# Redesigning an antibody Fv against a DUF7683 domain

The starting design is an antibody Fv that lies across the strands of its target, a DUF7683 domain-containing protein from Bacteroidota. All structures and outcomes here come from computation, and none from an experiment.

Target: MKRYTIENLLRVDKCILEFAKESEEFIREFRINEISLETLKTIFVSEPNDDELYLSYGINELQAETINKNLNTQIEFDFGKFEYYFQQYGEYKEIEKASL

Starting Fv: VH: EVQLQQSGPELVQPGASVKISCKTSGYLVNAIFTHWVKQSHGKSLEWIGGIWHPYGKKSYKQSFKDKATLTVDKSSSTAYMELNSLTSEDSAVYYCATNGYGYWGQGTLVTVSA VL: DILLTQSPAILSVSPGERVSFSCRASQSSDNQLHWFQQRINGSPRLLIEYANDLGSGIPSRFSGSGSGTDFTLTINSVESEDIADYYCQQGVDGKFTFGSGTKLEIK

Here is the predicted structure of the unmutated complex.
């Protein structure tokens, strides 16, 4: 039985990842689960064969403004220092031991 | 069981290099950010660095910048860590983990013998 | 750098007892504090993320609380399978730090 399949997927966390422009180092992530995927599909143009936005998507200033309009606690974007990506993470259920 | 499969144990001489692999099996959504962690015998966990697979963006703890090199092969969903110029202080178990540490490999024992 | 101080180094309790693990950060965090279990010869296992979010598949006897610089992991009724080392971890501003750990022993 495959562990990391769509059938075993419990949920997907929606995140924004912040990277330093100069060093390219990861700085922090922001969870944005309160924004529905349907809303996010209106913000991002999906890559071919990625209708559910599972790939990584760069965020520009206009998209960031729209994202903030959909958040209770706004993210302080600083495009002078950082670059931002939308990324979903999957969470899979544990496979129970077979009984007998 | 979580399926981050690490390469087997290494027994190496001082001054050598070792390259540890961490293969994520299955669906790509979970194998996007790989962290590497050192644990010396009887000691706490120590973050080495991390690599974000889509663009190969790397972060290192300052003390490991000259010790470790992180790479990824996206086509095989395999992350790698190379440790150079090994000394006895590098003897440890090394773990990979993904998705904010939700999934961990089984660990790779590296022993540097005199 | 952020320092995570866990105390005590060893907790020794009887089965069924309630136990709490302390983690103090040298700097305030935005609840970017996570808890891990490591059984002997095992890999670390995520228990709690973001201070109080129970990890997938983790028994409900585990809970997390706290904010700022003071955080607590609690096992409401300890079971023999809970014998392990417990670590807190913080990742803020590209800096990732683990606590020194607390060993849980069952009397």
């Amino acid at each position: 039985m495959k562990r990391y399949t769509i059938e075993n997927l419990l949920r997907v966390d929606k995140c924004i990842l912040e990277f330093a422009k100069e060093s390219e180092e990861f700085i922090r992530e922001f969870r944005i689960n309160e924004i529905s995927l349907e809303t996010l599909k209106t913000i991002f143009v999906s890559e071919p064969n990625d209708d559910e936005l599972y790939l990584s998507y760069g965020i520009n200033e206009l998209q960031a403004e729209t994202i903030n309009k959909n958040l209770n606690t706004q993210i302080e974007f600083d495009f002078g220092k950082f670059e931002y990506y939308f990324q979903q993470y999957g969470e899979y259920k544990e496979i129970e031991k077979a009984s007998l | 069981e979580v399926q981050l499969q690490q390469s087997g144990p290494e027994l190496v001489q001082p001054g050598a290099s070792v390259k540890i692999s961490c293969k994520t099996s299955g669906y790509l959504v979970n194998a996007i950010f790989t962290h590497w962690v050192k644990q010396s015998h009887g000691k706490s966990l120590e973050w080495i660095g991390g690599i974000w697979h889509p663009y190969g963006k790397k972060s290192y703890k300052q003390s490991f910048k000259d010790k470790a090199t992180l790479t990824v092969d996206k086509s095989s969903s395999t992350a790698y860590m190379e440790l150079n110029s090994l000394t006895s202080e590098d003897s440890a178990v090394y773990y990979c983990a993904t998705n904010g540490y939700g999934y961990w490999g089984q660990g790779t024992l590296v022993t540097v013998s005199a | 750098d952020i320092l995570l101080t866990q105390s005590p180094a060893i907790l020794s309790v009887s089965p069924g007892e309630r136990v709490s693990f302390s983690c103090r950060a040298s700097q305030s965090s935005d609840n970017q504090l996570h808890w891990f279990q490591q059984r002997i010869n095992g890999s670390p296992r995520l228990l709690i993320e973001y201070a109080n979010d129970l990890g997938s598949g983790i028994p409900s006897r585990f809970s997390g609380s706290g904010s700022g610089t003071d955080f607590t992991l609690t096992i409401n009724s300890v079971e023999s399978e809970d014998i392990a080392d417990y670590y807190c971890q913080q990742g803020v501003d590209g800096k990732f730090t683990f606590g020194s750990g607390t060993k849980l022993e069952i009397k």

Numbering is sequential along each chain. Antibody residues are marked heavy or light, and all others belong to the target.

Heavy CDR-H1 rests against Tyr4, Tyr54 and Tyr92, while CDR-H2 covers Leu17, Phe19 and Tyr85. Light CDR-L3 runs alongside Phe26 and Ile27, and CDR-L2 meets Glu29 and Arg31.

## Trial 1: light G91F

Light Gly91, in CDR-L3, makes no lasting target contact. Grafting G91F onto the starting design improves its predicted grip, and the variant becomes the current lead. The ring packs against Phe26, Ile27 and Arg28, probably filling vacant space, although heavy Asn30 loses its hydrogen bond to Tyr92.

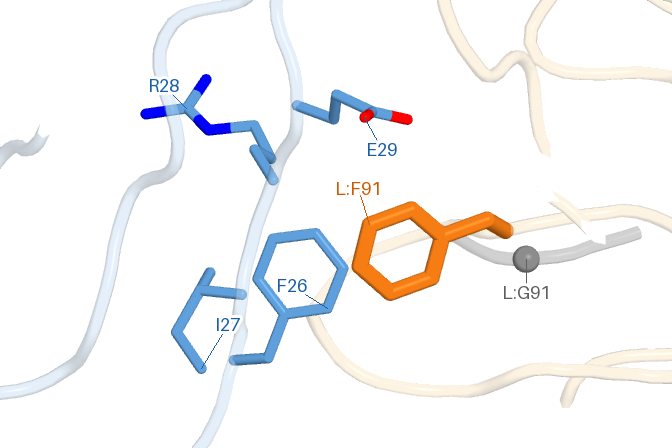
Light G91F beside Phe26, Ile27 and Arg28, with the old side chain gray, the new one orange and target residues blue. In every panel, a dashed line is a polar contact in that particular model; some don't hold up in repeat predictions, and the text doesn't count them.

## Trial 2: heavy W52L

Heavy Trp52, in CDR-H2, lies against Leu17, Phe19, Ser56 and Tyr85. With leucine in its place, predicted binding is far worse, and no reliable pose emerges. Leucine may be too small to cover this broad, partly aromatic patch.

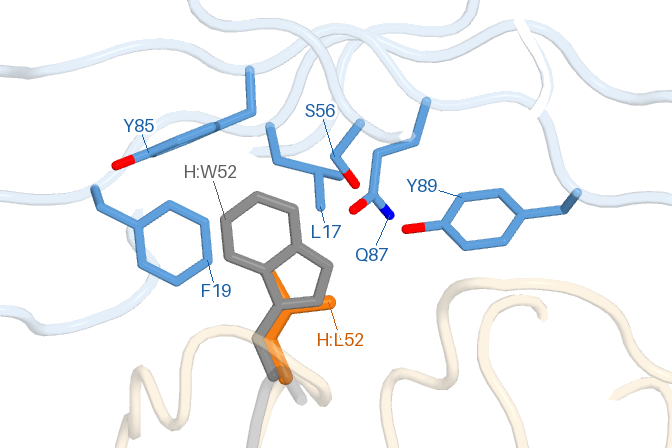
Heavy W52L with Leu17, Phe19, Ser56 and Tyr85.

## Trial 3: heavy V29I and N30V

In CDR-H1, heavy Val29 touches Tyr54 and Gly90 and makes a backbone hydrogen bond to Tyr92, while heavy Asn30 has no stable partner. The variant shows better predicted binding, and both mutations are kept. Heavy Ile29 adds packing with Leu9, Gln88 and Tyr89 and pairs backbones with Gly90, and heavy Val30 meets Gly90, Glu91 and Tyr92. The wider packing probably helps, though neither mutation is tested alone.

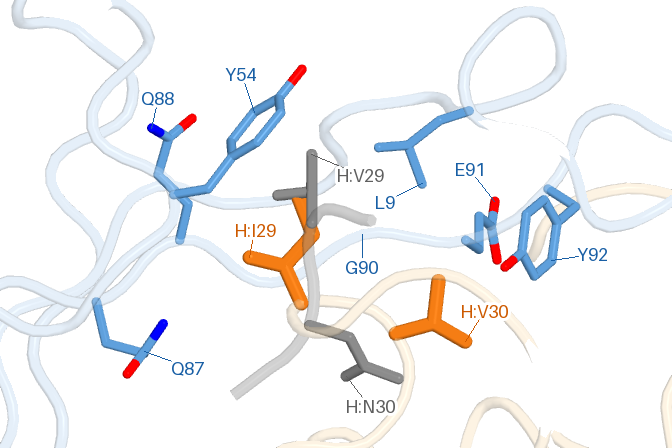
Heavy V29I and N30V near Leu9, Tyr54, Gly90 and Tyr92.

## Trial 4: heavy N99I and light G94P

Heavy Asn99, in CDR-H3, contacts Tyr89, and light Gly94 in CDR-L3 forms a backbone hydrogen bond with Ile27. The pair is predicted to underperform the current lead badly, with no trustworthy pose. Proline restricts the backbone and lacks an amide hydrogen, so it could disrupt that pairing, but the isoleucine may contribute too.

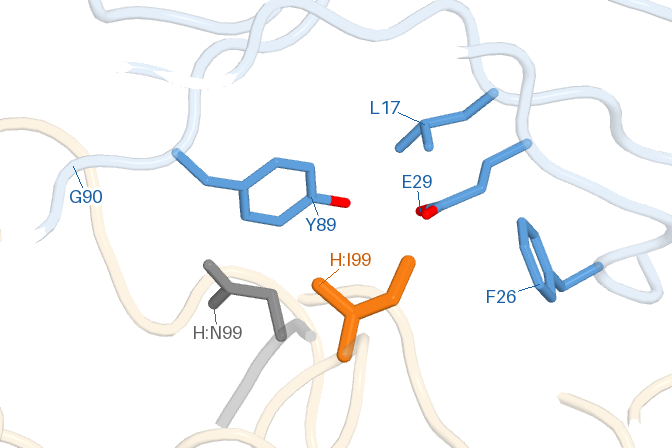
Heavy N99I near Leu17, Phe26 and Tyr89.

## Trial 5: heavy I32R and W52L

Heavy Ile32, in CDR-H1, touches Gln87 and Tyr89, next to the patch under heavy Trp52. These mutations greatly loosen the modelled grip and leave the pose uncertain. W52L does that alone, so we learn little about the arginine.

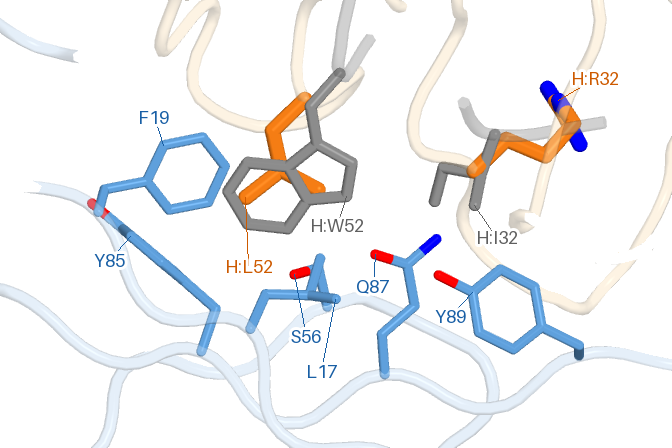
Heavy I32R and W52L among Leu17, Phe19, Gln87 and Tyr89.

## Trial 6: heavy N99M

Heavy Asn99 rests against Tyr89. With methionine there, the antibody is expected to bind about as well, and the current lead stays. The longer chain also reaches Leu17 and Phe26, so there seems to be room, but the extra packing brings no clear benefit.

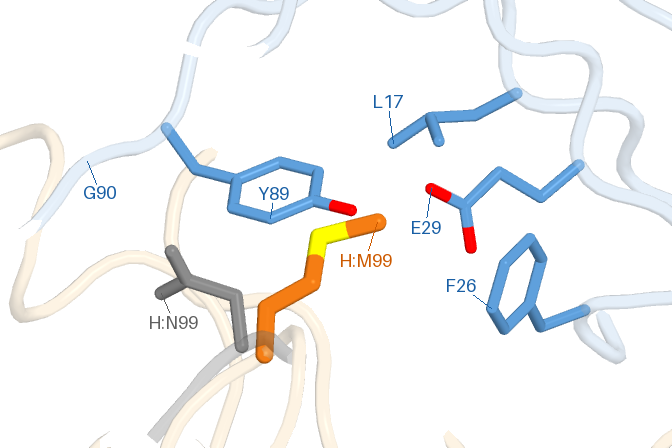
Heavy N99M with Leu17, Phe26 and Tyr89.

## Trial 7: heavy I32S and light F91Y

Heavy Ile32 contacts Gln87 and Tyr89, and light Phe91 covers Phe26, Ile27 and Arg28. The variant shows poorer predicted binding. The serine only grazes its neighbours, and the tyrosine keeps just Phe26. Its hydroxyl may fit poorly here, but either mutation could be responsible.

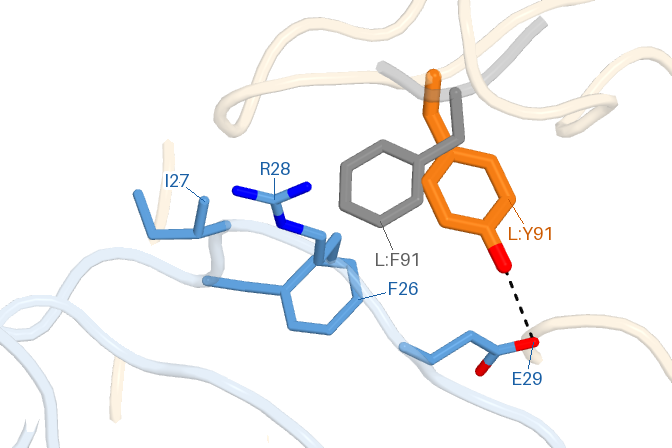
Light F91Y beside Phe26, Ile27 and Arg28.

## Trial 8: heavy K57L and K58H

In CDR-H2, heavy Lys57 lies along Phe19 and Tyr85 and forms salt bridges with Glu24 and Glu83. Heavy Lys58 just brushes Ser23, Glu24 and Glu25. In the prediction, the pair falls far below the current lead and finds no convincing pose. Losing positive charge beside these glutamates is the likely cost.

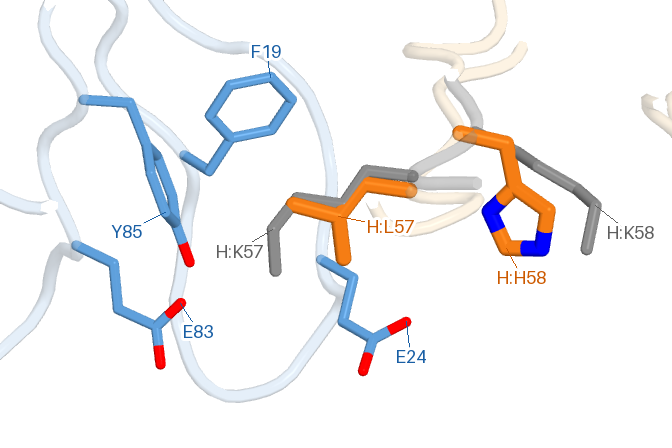
Heavy K57L and K58H near Phe19, Glu24, Glu83 and Tyr85.

## Trial 9: heavy L28K and light D93I

Heavy Leu28 in CDR-H1 grazes Tyr54 and Leu55, as light Asp93 in CDR-L3 does Ile27. The mutations loosen the predicted grip. The pose shifts, with the lysine reaching Tyr4 and Glu94 and the isoleucine meeting Arg28. That may cost more than it gains, since heavy Ile29, Val30 and Ser59 lose packing with Tyr54, Tyr92 and Glu25, respectively.

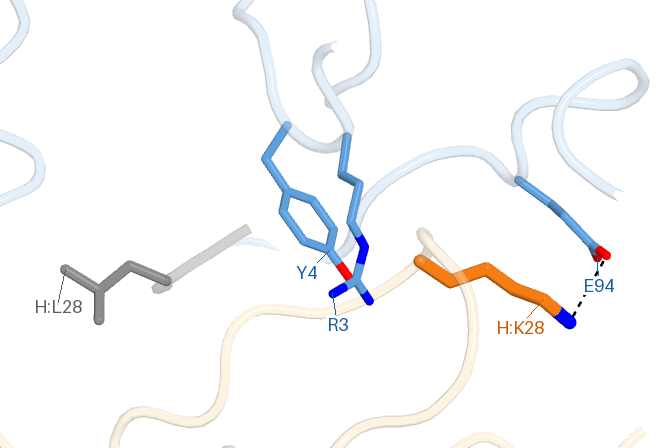
Heavy L28K near Arg3, Tyr4 and Glu94, with the old binder laid onto the new pose.

## Trial 10: heavy V30Y and Y55F

Heavy Val30 contacts Gly90, Glu91 and Tyr92, and heavy Tyr55 in CDR-H2 leans on Tyr85. With both replaced, expected binding is about the same, so neither mutation is kept. Heavy Tyr30 only skims Tyr54 and Tyr92, while heavy Phe55 retains Tyr85. Neither the valine's packing nor the hydroxyl appears essential.

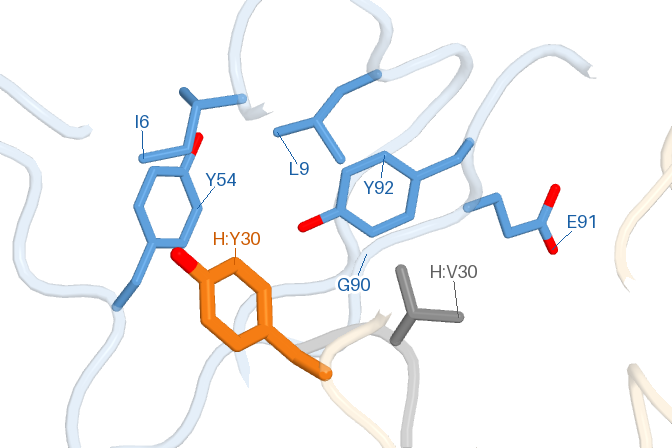
Heavy V30Y near Tyr54, Gly90, Glu91 and Tyr92.

## Trial 11: heavy K57T and S59H

Heavy Lys57 bridges Glu24 and Glu83, while heavy Ser59, also in CDR-H2, touches Glu25 and hydrogen-bonds to the Phe26 backbone. The variant shows far poorer predicted binding and no dependable pose. Threonine cannot replace the salt bridges, and histidine may crowd the serine's site.

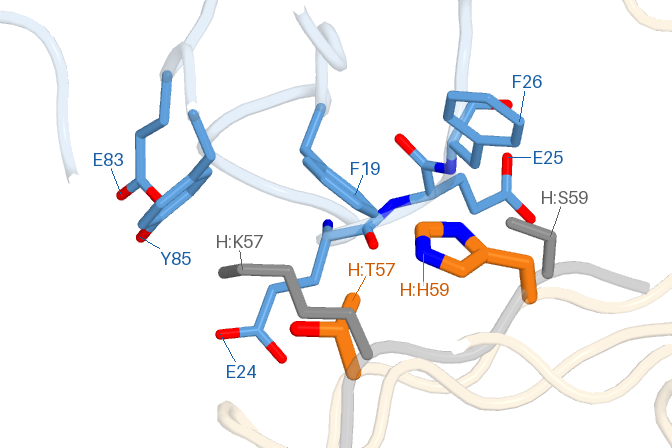
Heavy K57T and S59H near Glu24, Glu25, Phe26 and Glu83, with the variant laid onto the earlier design's pose.

## Trial 12: light Y50W and G94F

Light Tyr50, in CDR-L2, hydrogen-bonds to Glu29 and packs against Arg31, and light Gly94 pairs with the Ile27 backbone. The pair is computed to underperform the current lead by a wide margin. The new rings touch Arg31 and Ile27, but both hydrogen bonds disappear, suggesting that bulk is a poor substitute for them.

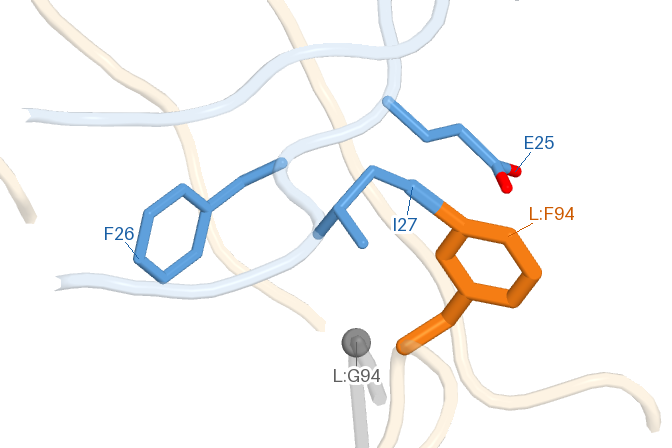
Light G94F beside Glu25, Phe26 and Ile27.

## Trial 13: light F96L

Light Phe96, in CDR-L3, sits against Phe26. Introducing leucine weakens the modelled grip. It makes no lasting contact, apparently lacking the ring's reach. Light Phe91 also loses Arg28, and light Ser56 its hydrogen bond to Glu91.

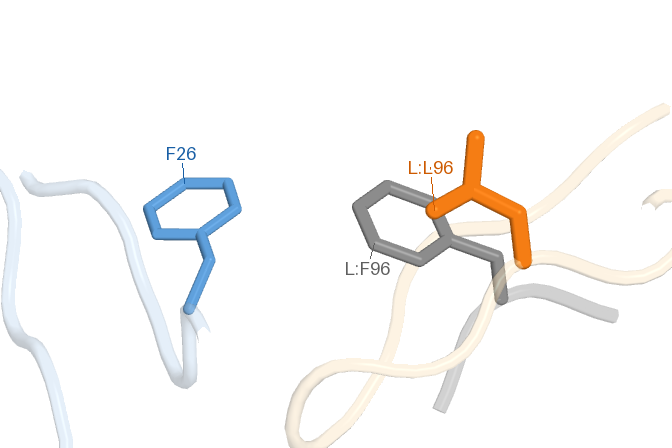
Light F96L beside Phe26.

## Trial 14: heavy S59D and N99S

Heavy Ser59 contacts Glu25 and the Phe26 backbone, and heavy Asn99 touches Tyr89. With these mutations, the antibody is expected to bind far worse, and its pose is unresolved. Aspartate could be repelled by Glu25, though its effect cannot be separated from that of N99S.

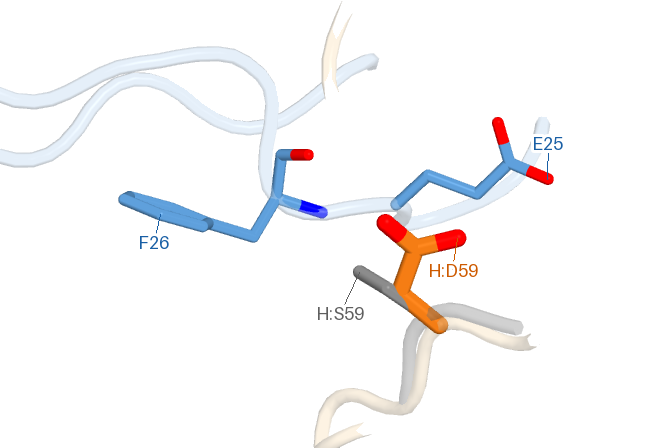
Heavy S59D beside Glu25 and Phe26.

## Trial 15: heavy L28S and light S56D

Heavy Leu28 brushes Tyr54 and Leu55, and light Ser56 in CDR-L2 hydrogen-bonds to Glu91. The variant shows essentially unchanged predicted binding and is set aside. Heavy Ser28 makes no stable contact. Light Asp56 touches Leu10 and bonds to the Glu94 backbone, but nearness to that residue's negative charge may cancel the gain.

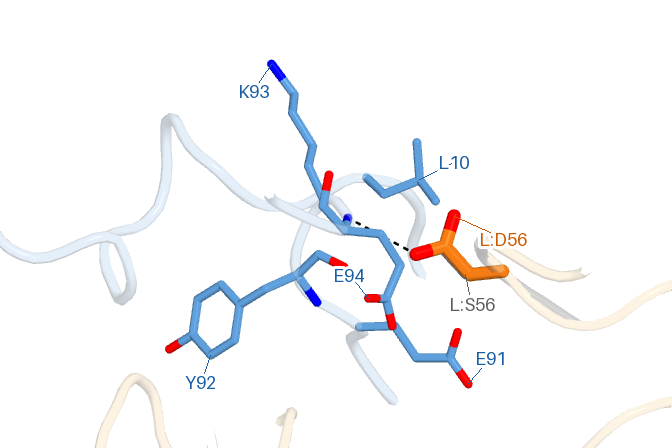
Light S56D near Leu10, Glu91 and Glu94.

## Trial 16: heavy I32A and W52Y

Heavy Ile32 touches Gln87 and Tyr89, and heavy Trp52 covers Leu17, Phe19, Ser56 and Tyr85. The pair is predicted to outperform the current lead and replaces it. Heavy Tyr52 preserves the aromatic packing and adds hydrogen bonds to Ser56 and Gln87. Heavy Ala32 keeps Gln87 and may make room for the tyrosine, so the benefit could be shared. Elsewhere, heavy Phe33 regains Phe19 and light Glu49 forms a salt bridge with Arg31.

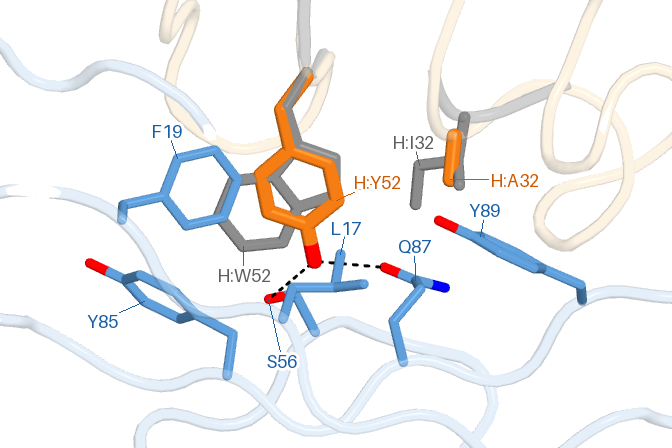
Heavy I32A and W52Y among Leu17, Phe19, Ser56, Tyr85 and Gln87.

## Trial 17: heavy V30P and Y55K

Heavy Val30 now contacts Tyr4 and Tyr92, and heavy Tyr55 meets Ser56 and Tyr85. The mutations tighten the predicted grip, and both carry forward. Heavy Lys55 retains Tyr85 and heavy Pro30 merely grazes Tyr54, so their own contacts do not explain the gain. However, heavy Gly26 and Leu28 now pair backbones with Tyr4, and heavy Tyr27 gains Tyr92. Proline may favor that loop shape, although the lysine could also contribute.

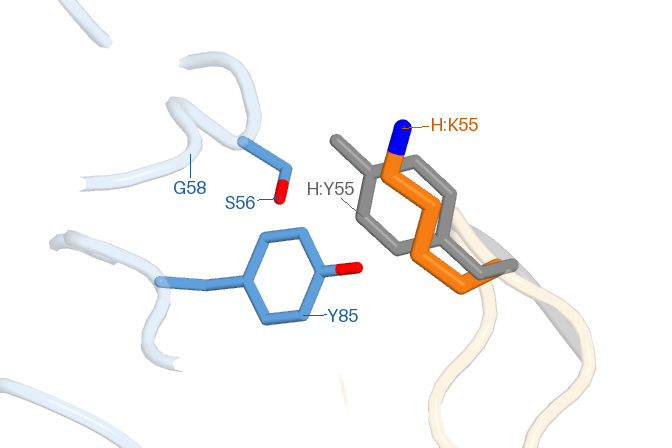
Heavy Y55K near Ser56, Gly58 and Tyr85.

## Trial 18: light D93S

Light Asp93 makes only glancing contact with Ile27. With serine there, expected binding is about the same, and the current lead stands. The contact remains marginal, suggesting that the charge matters little.

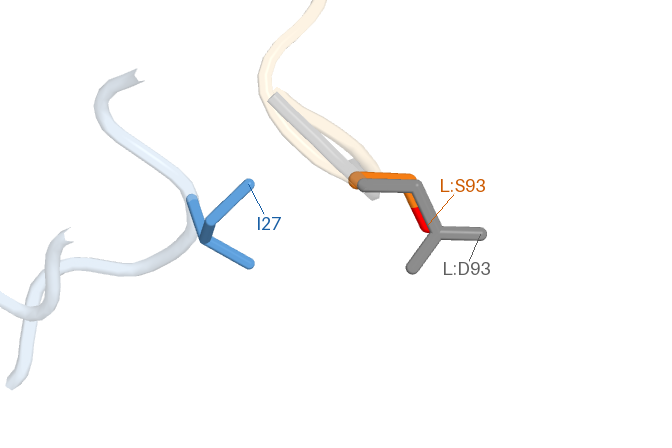
Light D93S beside Ile27.

## The final design and what the target wants

The best design comes from trial 17 and combines light G91F with heavy V29I, N30P, I32A, W52Y and Y55K. It is predicted to bind far better than the start, with a confidently modelled interface.

Final Fv: VH: EVQLQQSGPELVQPGASVKISCKTSGYLIPAAFTHWVKQSHGKSLEWIGGIYHPKGKKSYKQSFKDKATLTVDKSSSTAYMELNSLTSEDSAVYYCATNGYGYWGQGTLVTVSA VL: DILLTQSPAILSVSPGERVSFSCRASQSSDNQLHWFQQRINGSPRLLIEYANDLGSGIPSRFSGSGSGTDFTLTINSVESEDIADYYCQQFVDGKFTFGSGTKLEIK

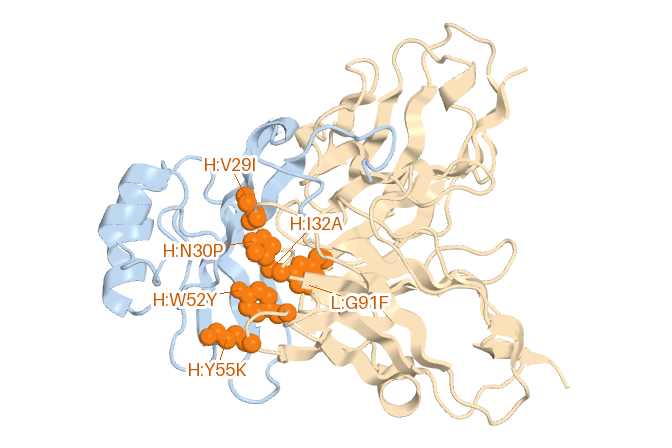
The whole final complex, with the target pale blue, the binder pale orange and side chains that differ from the start as orange spheres.

The predictions favor aromatic cover for the target's hydrophobic strand surface. Phenylalanines at light 91 and 96 meet Phe26, as does heavy Phe33. Heavy 52 needs a ring over Leu17, Phe19 and Tyr85, best as a tyrosine bonding to Ser56 and Gln87, paired with heavy Ala32. In CDR-H1, heavy Ile29 and Pro30 accompany packing against Tyr54 and backbone pairing with Tyr4.

On evidence from paired mutations, they also favor keeping the polar anchors: positive heavy Lys57 between Glu24 and Glu83, small heavy Ser59 at the Phe26 backbone, light Tyr50 at Glu29 and light Gly94 against Ile27. Heavy 55 and 99 and light 93 accept some variation.

The predictions argue against leucine at heavy 52 or light 96. More tentatively, they disfavor removing positive charge or adding negative charge near Glu24 and Glu25, and putting proline or a bulky ring at light 94.